# Reshaping a nanobody against the toxin RelE

An aspartate near the C terminus of RelE, an addiction module toxin from Betaproteobacteria, sits in a loop where it hydrogen-bonds with the backbone of our starting nanobody. Every structure and outcome here reflects a computer model's view of the interface, with no laboratory measurement behind it.

Target: MPKRTAPSKAASTAAPPVAEARVFKTAWFARAARKRGITDPELCKAMKEVMEGKADPLGGGVWKKRLNDNMDRSIIAAKGEKNWIFMFLFMKKDRENIDKAEETHFKKLAGSYALLTPAAITALLKSSDFVEICHEEC

Starting nanobody: QVQLQESGGGLVQAGGSLRLSCKASGIILRMAFNTWYRQAPGKERELVALIGERGAAYTVDSVKGRFTISRDNVQNTVYLEMNNLKPEDTAVYYCNAFNMDRRQIYWGQGTQVTVSS

In silico complex, binder last:
């Protein structure tokens, strides 16, 4: 008797991003990742897993993903319609998780990121407040 | 001790302008995410504008073209320039700073903006 494992999300309108999804780091996240030696290829692998639902949804477009082999690092990411933004990085040795107040603020920030127009994204890239990664290479 | 102090609110007629200020002490605003929120009577607090660590500015669509966020790093102050004000802009406006390094959220006490028709 085949058994079907249903995902927790009921999804016809909230499908994962298509092949043209764009991935960004905030300036703060880029510095934090560099300090910890976390590479862009590693982040791109993690984000693909987030897009596949292999991460903890916190609601409001906010996702938590445990990063890498030793599970001592976690990232917080925001999902917009086509945009995925790495916002925050923390180490298990420093804290177990974000708290409820922080979670609420990240949800509000993610909501703001979801409303960014292409022109706003261009400005953020020009200022380096955002850094785009996971490009298709030629 | 960290303090965020909003000022510049008041009563203004529709079509008028105000400039809100958020002066900080005890933290450096350039090293934090800086946001303006507002809360109208009977409504939830909503985002109005944010300014990035490196100076990129963003405002929500409902105020786009009318409001401008900026930061003076020497004065450690964030501004919200509000032009062509409408009665629906009536709210208490709050300055917020979130310091990612400290994982600390700071709020000002708010400044009232009232736009009469």
């Amino acid at each position: 008797m085949p058994k079907r494992t249903a995902p927790s999300k009921a999804a016809s309108t909230a499908a994962p991003p298509v092949a043209e999804a764009r991935v960004f780091k905030t300036a703060w996240f880029a510095r934090a990742a560099r300090k910890r030696g976390i590479t862009d290829p590693e982040l791109c692998k993690a984000m693909k897993e987030v897009m596949e639902g292999k991460a903890d949804p916190l609601g409001g477009g906010v996702w938590k993903k445990r990063l890498n082999d030793n599970m001592d690092r976690s990232i917080i990411a925001a999902k917009g319609e086509k945009n995925w933004i790495f916002m925050f990085l923390f180490m298990k040795k420093d804290r177990e998780n974000i708290d409820k107040a922080e979670e609420t603020h990240f949800k509000k920030l993610a909501g703001s990121y979801a409303l960014l127009t292409p022109a706003a994204i261009t400005a953020l890239l020009k200022s380096s407040d955002f850094v785009e990664i996971c490009h298709e290479e030629c | 001790q960290v303090q965020l102090q909003e000022s510049g609110g008041g009563l203004v007629q529709a079509g008028g302008s105000l400039r809100l200020s958020c002066k900080a002490s005890g933290i450096i605003l350039r090293m934090a995410f800086n946001t303006w929120y507002r809360q109208a009577p009977g409504k939830e607090r909503e985002l109005v504008a944010l300014i990035g660590e490196r100076g990129a500015a963003y405002t929500v669509d409902s105020v786009k073209g009318r409001f401008t966020i900026s930061r003076d790093n020497v004065q450690n102050t964030v501004y919200l320039e509000m032009n062509n004000l409408k009665p629906e802009d009536t709210a208490v406006y709050y300055c917020n700073a979130f310091n990612m390094d400290r994982r600390q959220i700071y709020w000002g006490q708010g400044t009232q903006v009232t736009v009469s028709s």

Numbering is sequential along each chain and follows no antibody scheme. The binder's CDR2 loop meets that aspartate, Asp129, while CDR3 lies against the target's Trp28 and the helix bearing His105.

Each trial alters the parent, the best design so far, and only an improvement is carried forward. Swapped residues always belong to the binder, and the residues they touch to the target.

## Trial 1: Met100Gln and Ile105Thr

In CDR3, Met100 rests against Trp28, Phe88 and Phe106, and Ile105 against His105. With these swaps, predicted affinity rises, giving a new parent.

Gln100 keeps Trp28 and hydrogen-bonds to His105 and the Met87 backbone. Thr105 also bonds to His105 and touches Lys108. Polar partners probably suit the histidine, though the swaps share the credit.

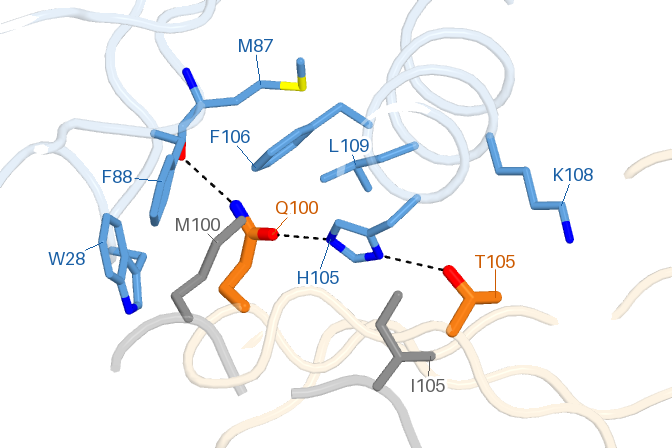
Met100Gln and Ile105Thr near Trp28, Met87 and His105, with old side chains gray, new ones orange and target residues blue. Dashes in these pictures mark polar contacts in a single prediction; the discussion ignores those that don't recur across predictions.

## Trial 2: Gly55Glu, Asp101Ser and Gln104Glu

Gly55 makes a backbone hydrogen bond to Asp129, Asp101 bonds to Trp28, and Gln104 grazes His105. There is reason to expect much weaker binding from these swaps.

The model cannot place the binder reliably. Glu55 may crowd or repel Asp129.

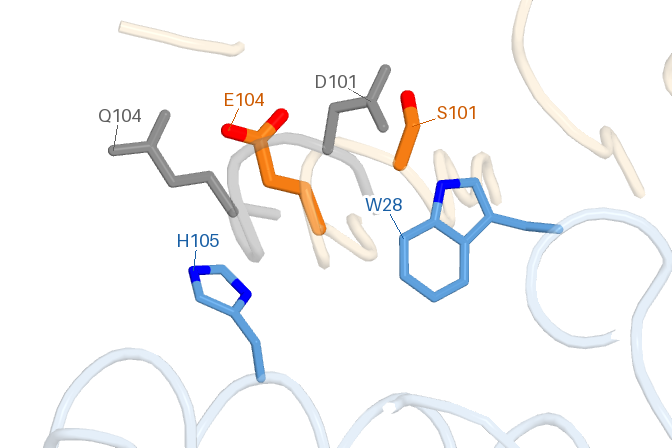
Asp101Ser and Gln104Glu near Trp28 and His105.

## Trial 3: Phe33Val and Tyr58Phe

Phe33 in CDR1 lies against Tyr113, and Tyr58 in CDR2 against Ala120. Where these swaps are made, predicted affinity slips.

The binder shifts, leaving Val33 without a steady partner and Phe58 against Tyr113 and Leu116. The binder's Phe98 loses Lys108 and Leu109, so the cost may lie in the rearrangement.

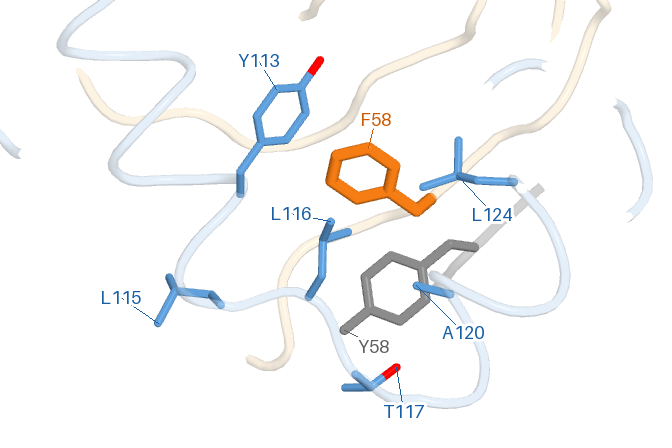
Tyr58Phe near Tyr113, Leu116 and Ala120.

## Trial 4: Phe33Tyr, Glu53Phe and Arg54Tyr

Phe33 touches Tyr113. In CDR2, Glu53 forms a salt bridge with Arg31, while Arg54 sits near that same positive charge and touches Ala27 and Ser128. Both make backbone bonds to Asp129. The prediction for these swaps is strongly unfavorable.

No dependable pose emerges. Phenylalanine cannot replace the salt bridge, which is one plausible cause.

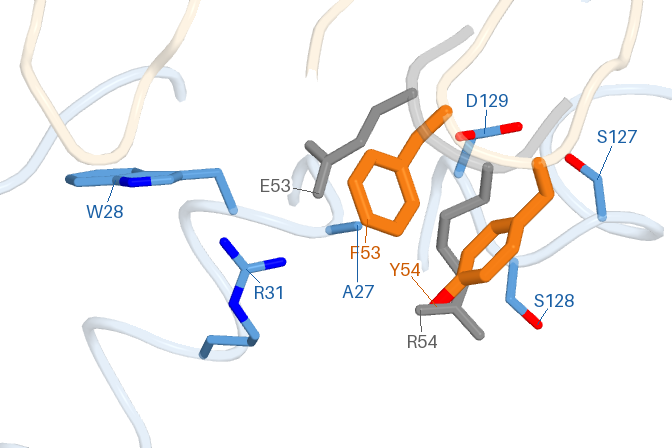
Arg54Tyr and Glu53Phe near Ala27, Arg31 and Asp129.

## Trial 5: Gly52Tyr and Arg103Asp

Gly52 brushes Asp129. Arg103 in CDR3 pairs with Glu102 and lies against Phe88, His105 and Phe106, close to the like-charged Arg95. With these swaps, predicted affinity falls sharply.

The binder's position becomes uncertain. Asp103 would face Glu102 with a matching charge, and tyrosine may not fit where glycine did.

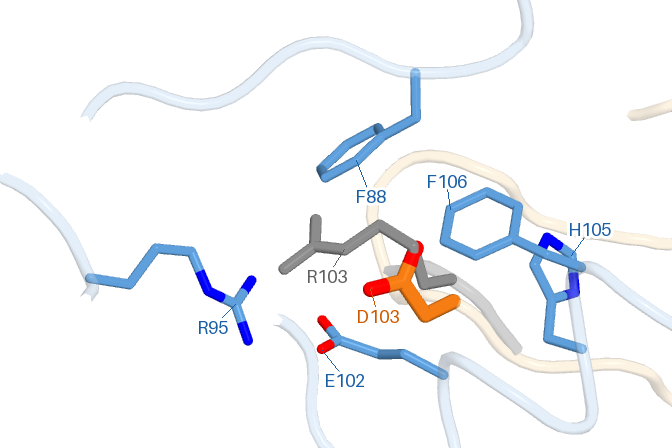
Arg103Asp, laid onto the parent's pose, near Phe88, Arg95 and Glu102.

## Trial 6: Phe98Leu, Gln100Ser and Gln104Arg

In CDR3, Phe98 covers His105, Lys108 and Leu109. Gln100 bonds to Met87 and His105, and Gln104 skims His105. We can expect these swaps to make binding far weaker.

The model settles on no arrangement. Serine may be too short for glutamine's bonds, and Arg104 adds positive charge near an already basic helix.

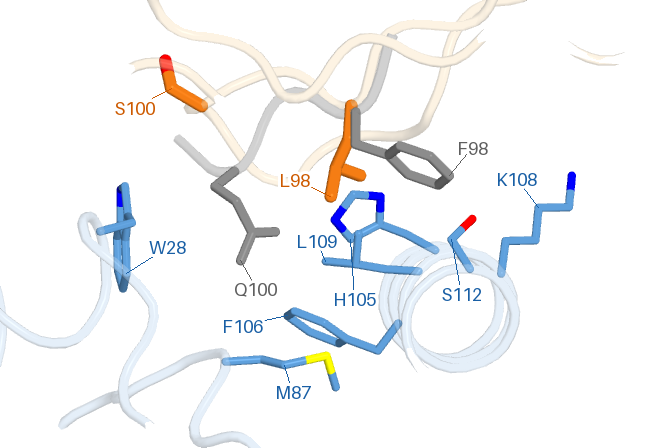
Phe98Leu and Gln100Ser, laid onto the parent's pose, near Trp28, His105 and Leu109.

## Trial 7: Tyr58Phe, Phe98Tyr and Thr105Ala

Tyr58 touches Ala120, Phe98 covers His105, Lys108 and Leu109, and Thr105 bonds to His105. Once these swaps are made, modelled affinity drops.

Phe58 adds Leu116, while Tyr98 lies against His105 and Phe106. Ala105 has no hydroxyl, and the binder's Gln100 also loses its bond to His105. That loss of polar contact may outweigh the added packing.

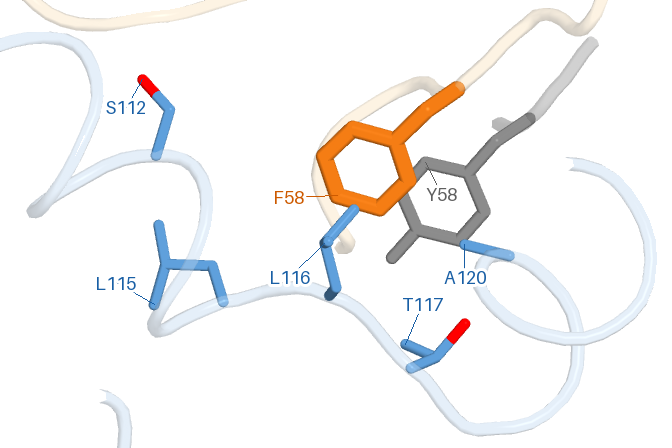
Tyr58Phe near Leu116 and Ala120.

## Trial 8: Glu53Asp and Tyr58Phe

Glu53 pairs with Arg31, and Tyr58 rests on Ala120. The computed effect of these swaps is very unfavorable.

No pose is trustworthy. Tyr58Phe has twice allowed a defined complex, so suspicion falls on Asp53, which keeps the charge but may be too short to reach Arg31.

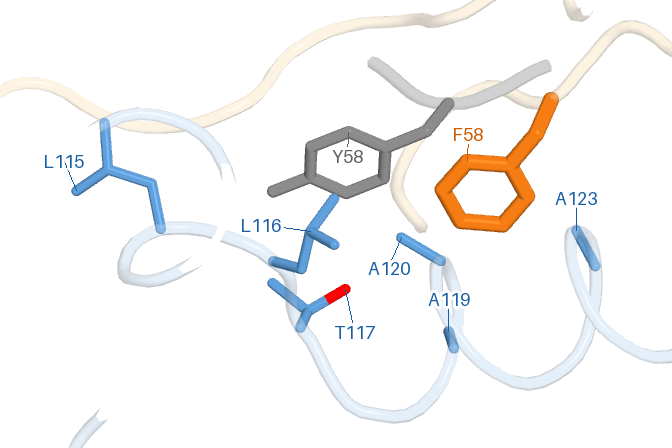
Tyr58Phe near Leu116, Thr117 and Ala120.

## Trial 9: Arg54Lys, Gly55Ser and Tyr58His

Arg54 and Gly55 make backbone bonds to Asp129, and Tyr58 touches Ala120. Through these swaps, predicted affinity falls steeply.

The binder finds no convincing position. Glycine allows backbone angles that other residues resist, so even serine might distort this turn. Histidine may also suit the nonpolar surface poorly.

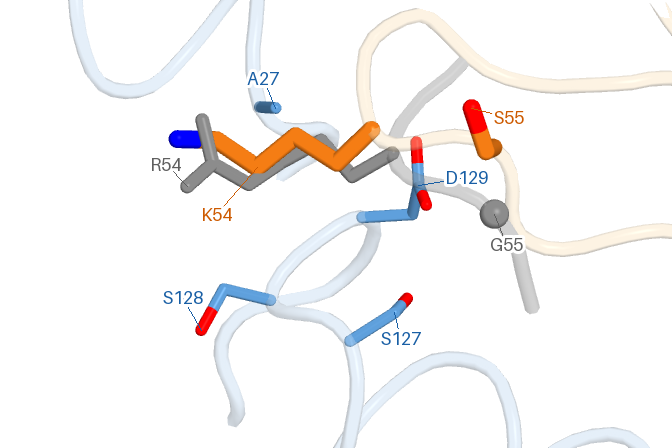
Arg54Lys and Gly55Ser near Ala27, Ser128 and Asp129.

## Trial 10: Leu50Ile, Asp101Asn and Arg103His

Leu50 in CDR2 grazes Leu116, Asp101 bonds to Trp28, and Arg103 pairs with Glu102. These swaps are expected to make binding much weaker.

The complex is poorly defined. Histidine is shorter than arginine and mostly neutral, so it probably forfeits the salt bridge.

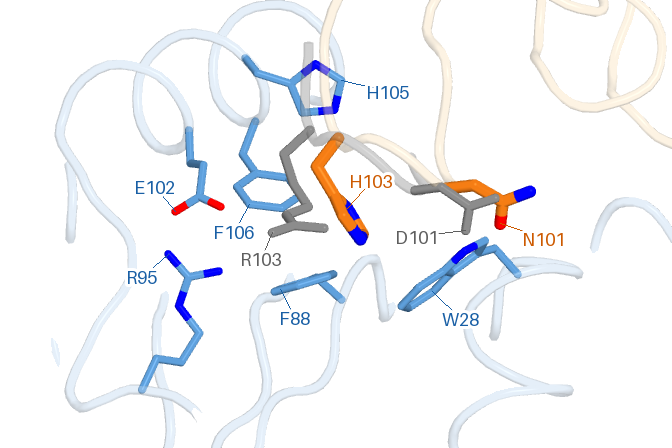
Arg103His and Asp101Asn, laid onto the parent's pose, near Trp28 and Glu102.

## Trial 11: Thr35Ile, Phe98Leu and Thr105Val

Thr35 in CDR1 brushes Ser112, Phe98 covers His105, Lys108 and Leu109, and Thr105 bonds to His105. Where these swaps are made, computed affinity slips.

Ile35 finds no lasting partner, and Leu98 and Val105 touch only Leu109. Hydrogen bonds to His105 disappear, again suggesting that this helix rewards polar groups.

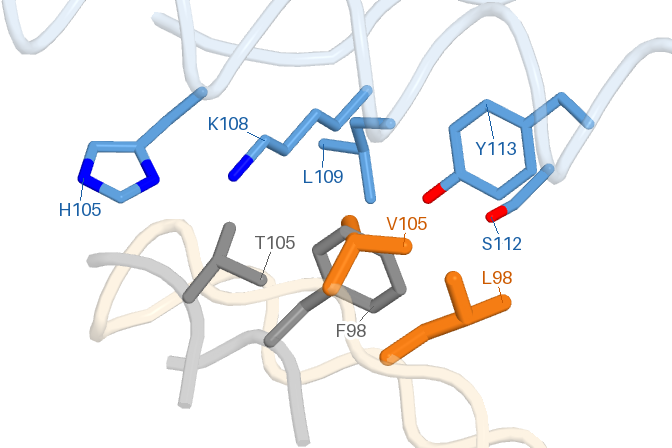
Phe98Leu and Thr105Val near His105, Lys108 and Leu109.

## Trial 12: Phe33Ser, Leu50Lys and Asn99Thr

Phe33 lies against Tyr113, while Leu50 skims Leu116 and Asn99, in CDR3, skims His105. The prediction for these swaps is strongly unfavorable.

The model offers no reliable placement. Putting a hydroxyl and a charge against this largely nonpolar patch may be costly.

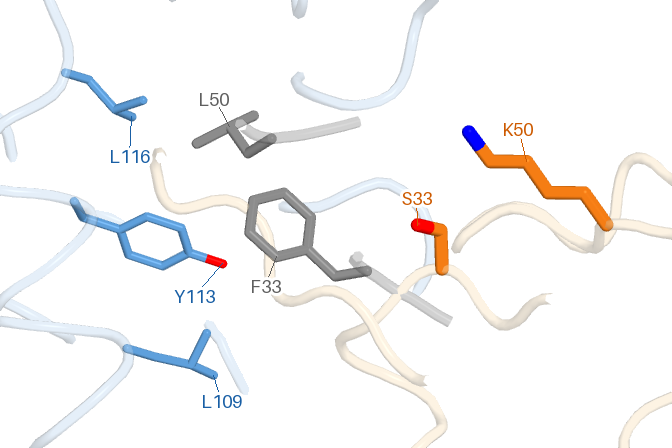
Phe33Ser and Leu50Lys near Leu109, Tyr113 and Leu116.

## Trial 13: Met31Glu, Arg54Leu and Asp101Pro

Met31 in CDR1 has no steady partner. Arg54 touches Ala27, Ser128 and Asp129, close to Arg31, and Asp101 bonds to Trp28. With these swaps, predicted affinity rises, and the variant becomes the parent.

Leu54 keeps arginine's packing and backbone bond without repelling Arg31. That may explain the gain, although Tyr54 also removed the charge, with different companion swaps, and fared badly. Neither Glu31 nor Pro101 makes steady contact, and the binder's Gln100 loses its bond to His105.

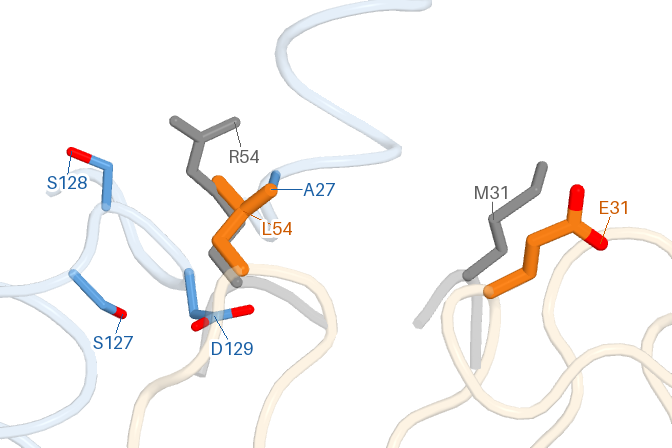
Arg54Leu and Met31Glu, shown with Ala27, Ser128 and Asp129.

## Trial 14: Glu53Asn, Gly55Arg and Phe98Asn

Glu53 pairs with Arg31, Gly55 bonds to Asp129, and Phe98 spans His105, Lys108, Leu109 and Ser112. There is reason to expect far weaker binding from these swaps.

Asn53 keeps its backbone bond to Asp129 but loses the salt bridge, Arg55 has no steady partner, and Asn98 retains only Leu109. Both ends of the interface appear to loosen.

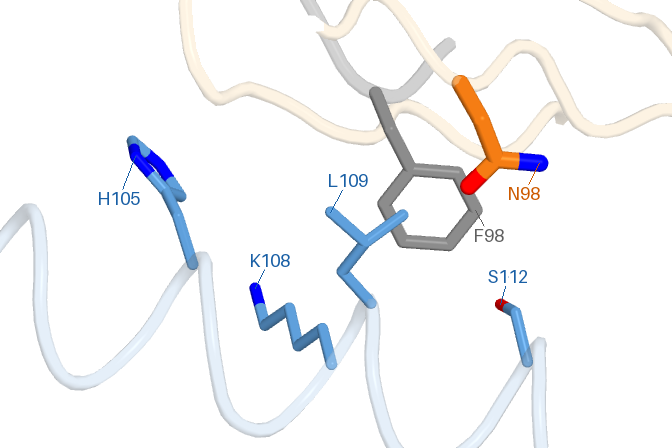
Phe98Asn near His105, Lys108 and Leu109.

## Trial 15: Phe33Val, Tyr58Phe and Phe98Asp

Phe33 touches Tyr113, Tyr58 now bonds to Thr117 and touches Ala119 and Ala120, and Phe98 spans His105 to Ser112. Where these swaps are made, predicted affinity climbs, and they are kept.

Val33 meets Leu109, and Phe58 lies against Leu116, Thr117 and Ala120. Asp98 bonds to His105 and forms a salt bridge with Lys108, which the binder's Thr35 now also bonds to, while Thr105 loses its bond to His105. The other two swaps lowered predicted affinity in trial 3, so Asp98's charge is the likeliest explanation, though the different parent prevents a clean comparison.

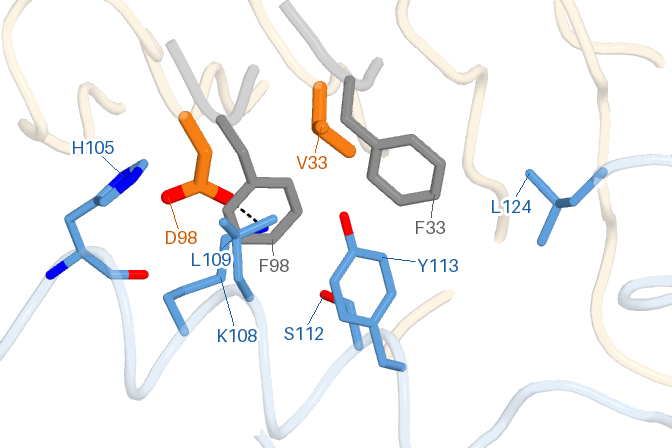
Phe98Asp and Phe33Val near His105, Lys108 and Leu109.

## The resulting design

The best design combines trials 1, 13 and 15. Its interface is modelled with confidence, and it is predicted to bind far better than the starting nanobody.

Final nanobody: QVQLQESGGGLVQAGGSLRLSCKASGIILREAVNTWYRQAPGKERELVALIGELGAAFTVDSVKGRFTISRDNVQNTVYLEMNNLKPEDTAVYYCNADNQPRRQTYWGQGTQVTVSS

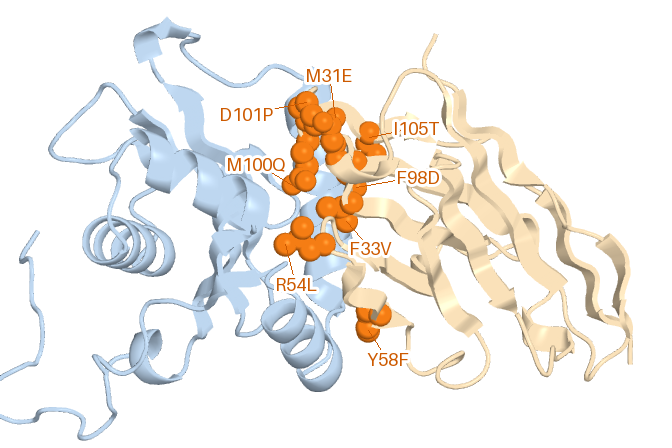
The whole final complex, with the target pale blue, the binder pale orange and side chains that differ from the start as orange spheres.

## What this target wants

In CDR2, the predictions favor Glu53 reaching the target's Arg31, a neutral leucine at 54, and Gly55, with binder residues 53 to 56 offering their backbone to Asp129. An aromatic ring at 58 suits the target's Leu116 and Ala120.

In CDR3, they favor Asp98 facing the target's His105 and Lys108, Gln100 beside Trp28, Arg103 paired with Glu102, and a small polar threonine at 105. Nearby, a nonpolar residue at binder position 33 meets Leu109, while the binder's Thr35, Tyr37 and Asn96 surround Lys108.

The predictions discourage shortening or neutralizing the binder's Glu53 or Arg103, adding a side chain at 55, and trading polar contacts with the target's His105 and Lys108 for purely hydrophobic ones. Every trial combines swaps, so each of these preferences remains an inference.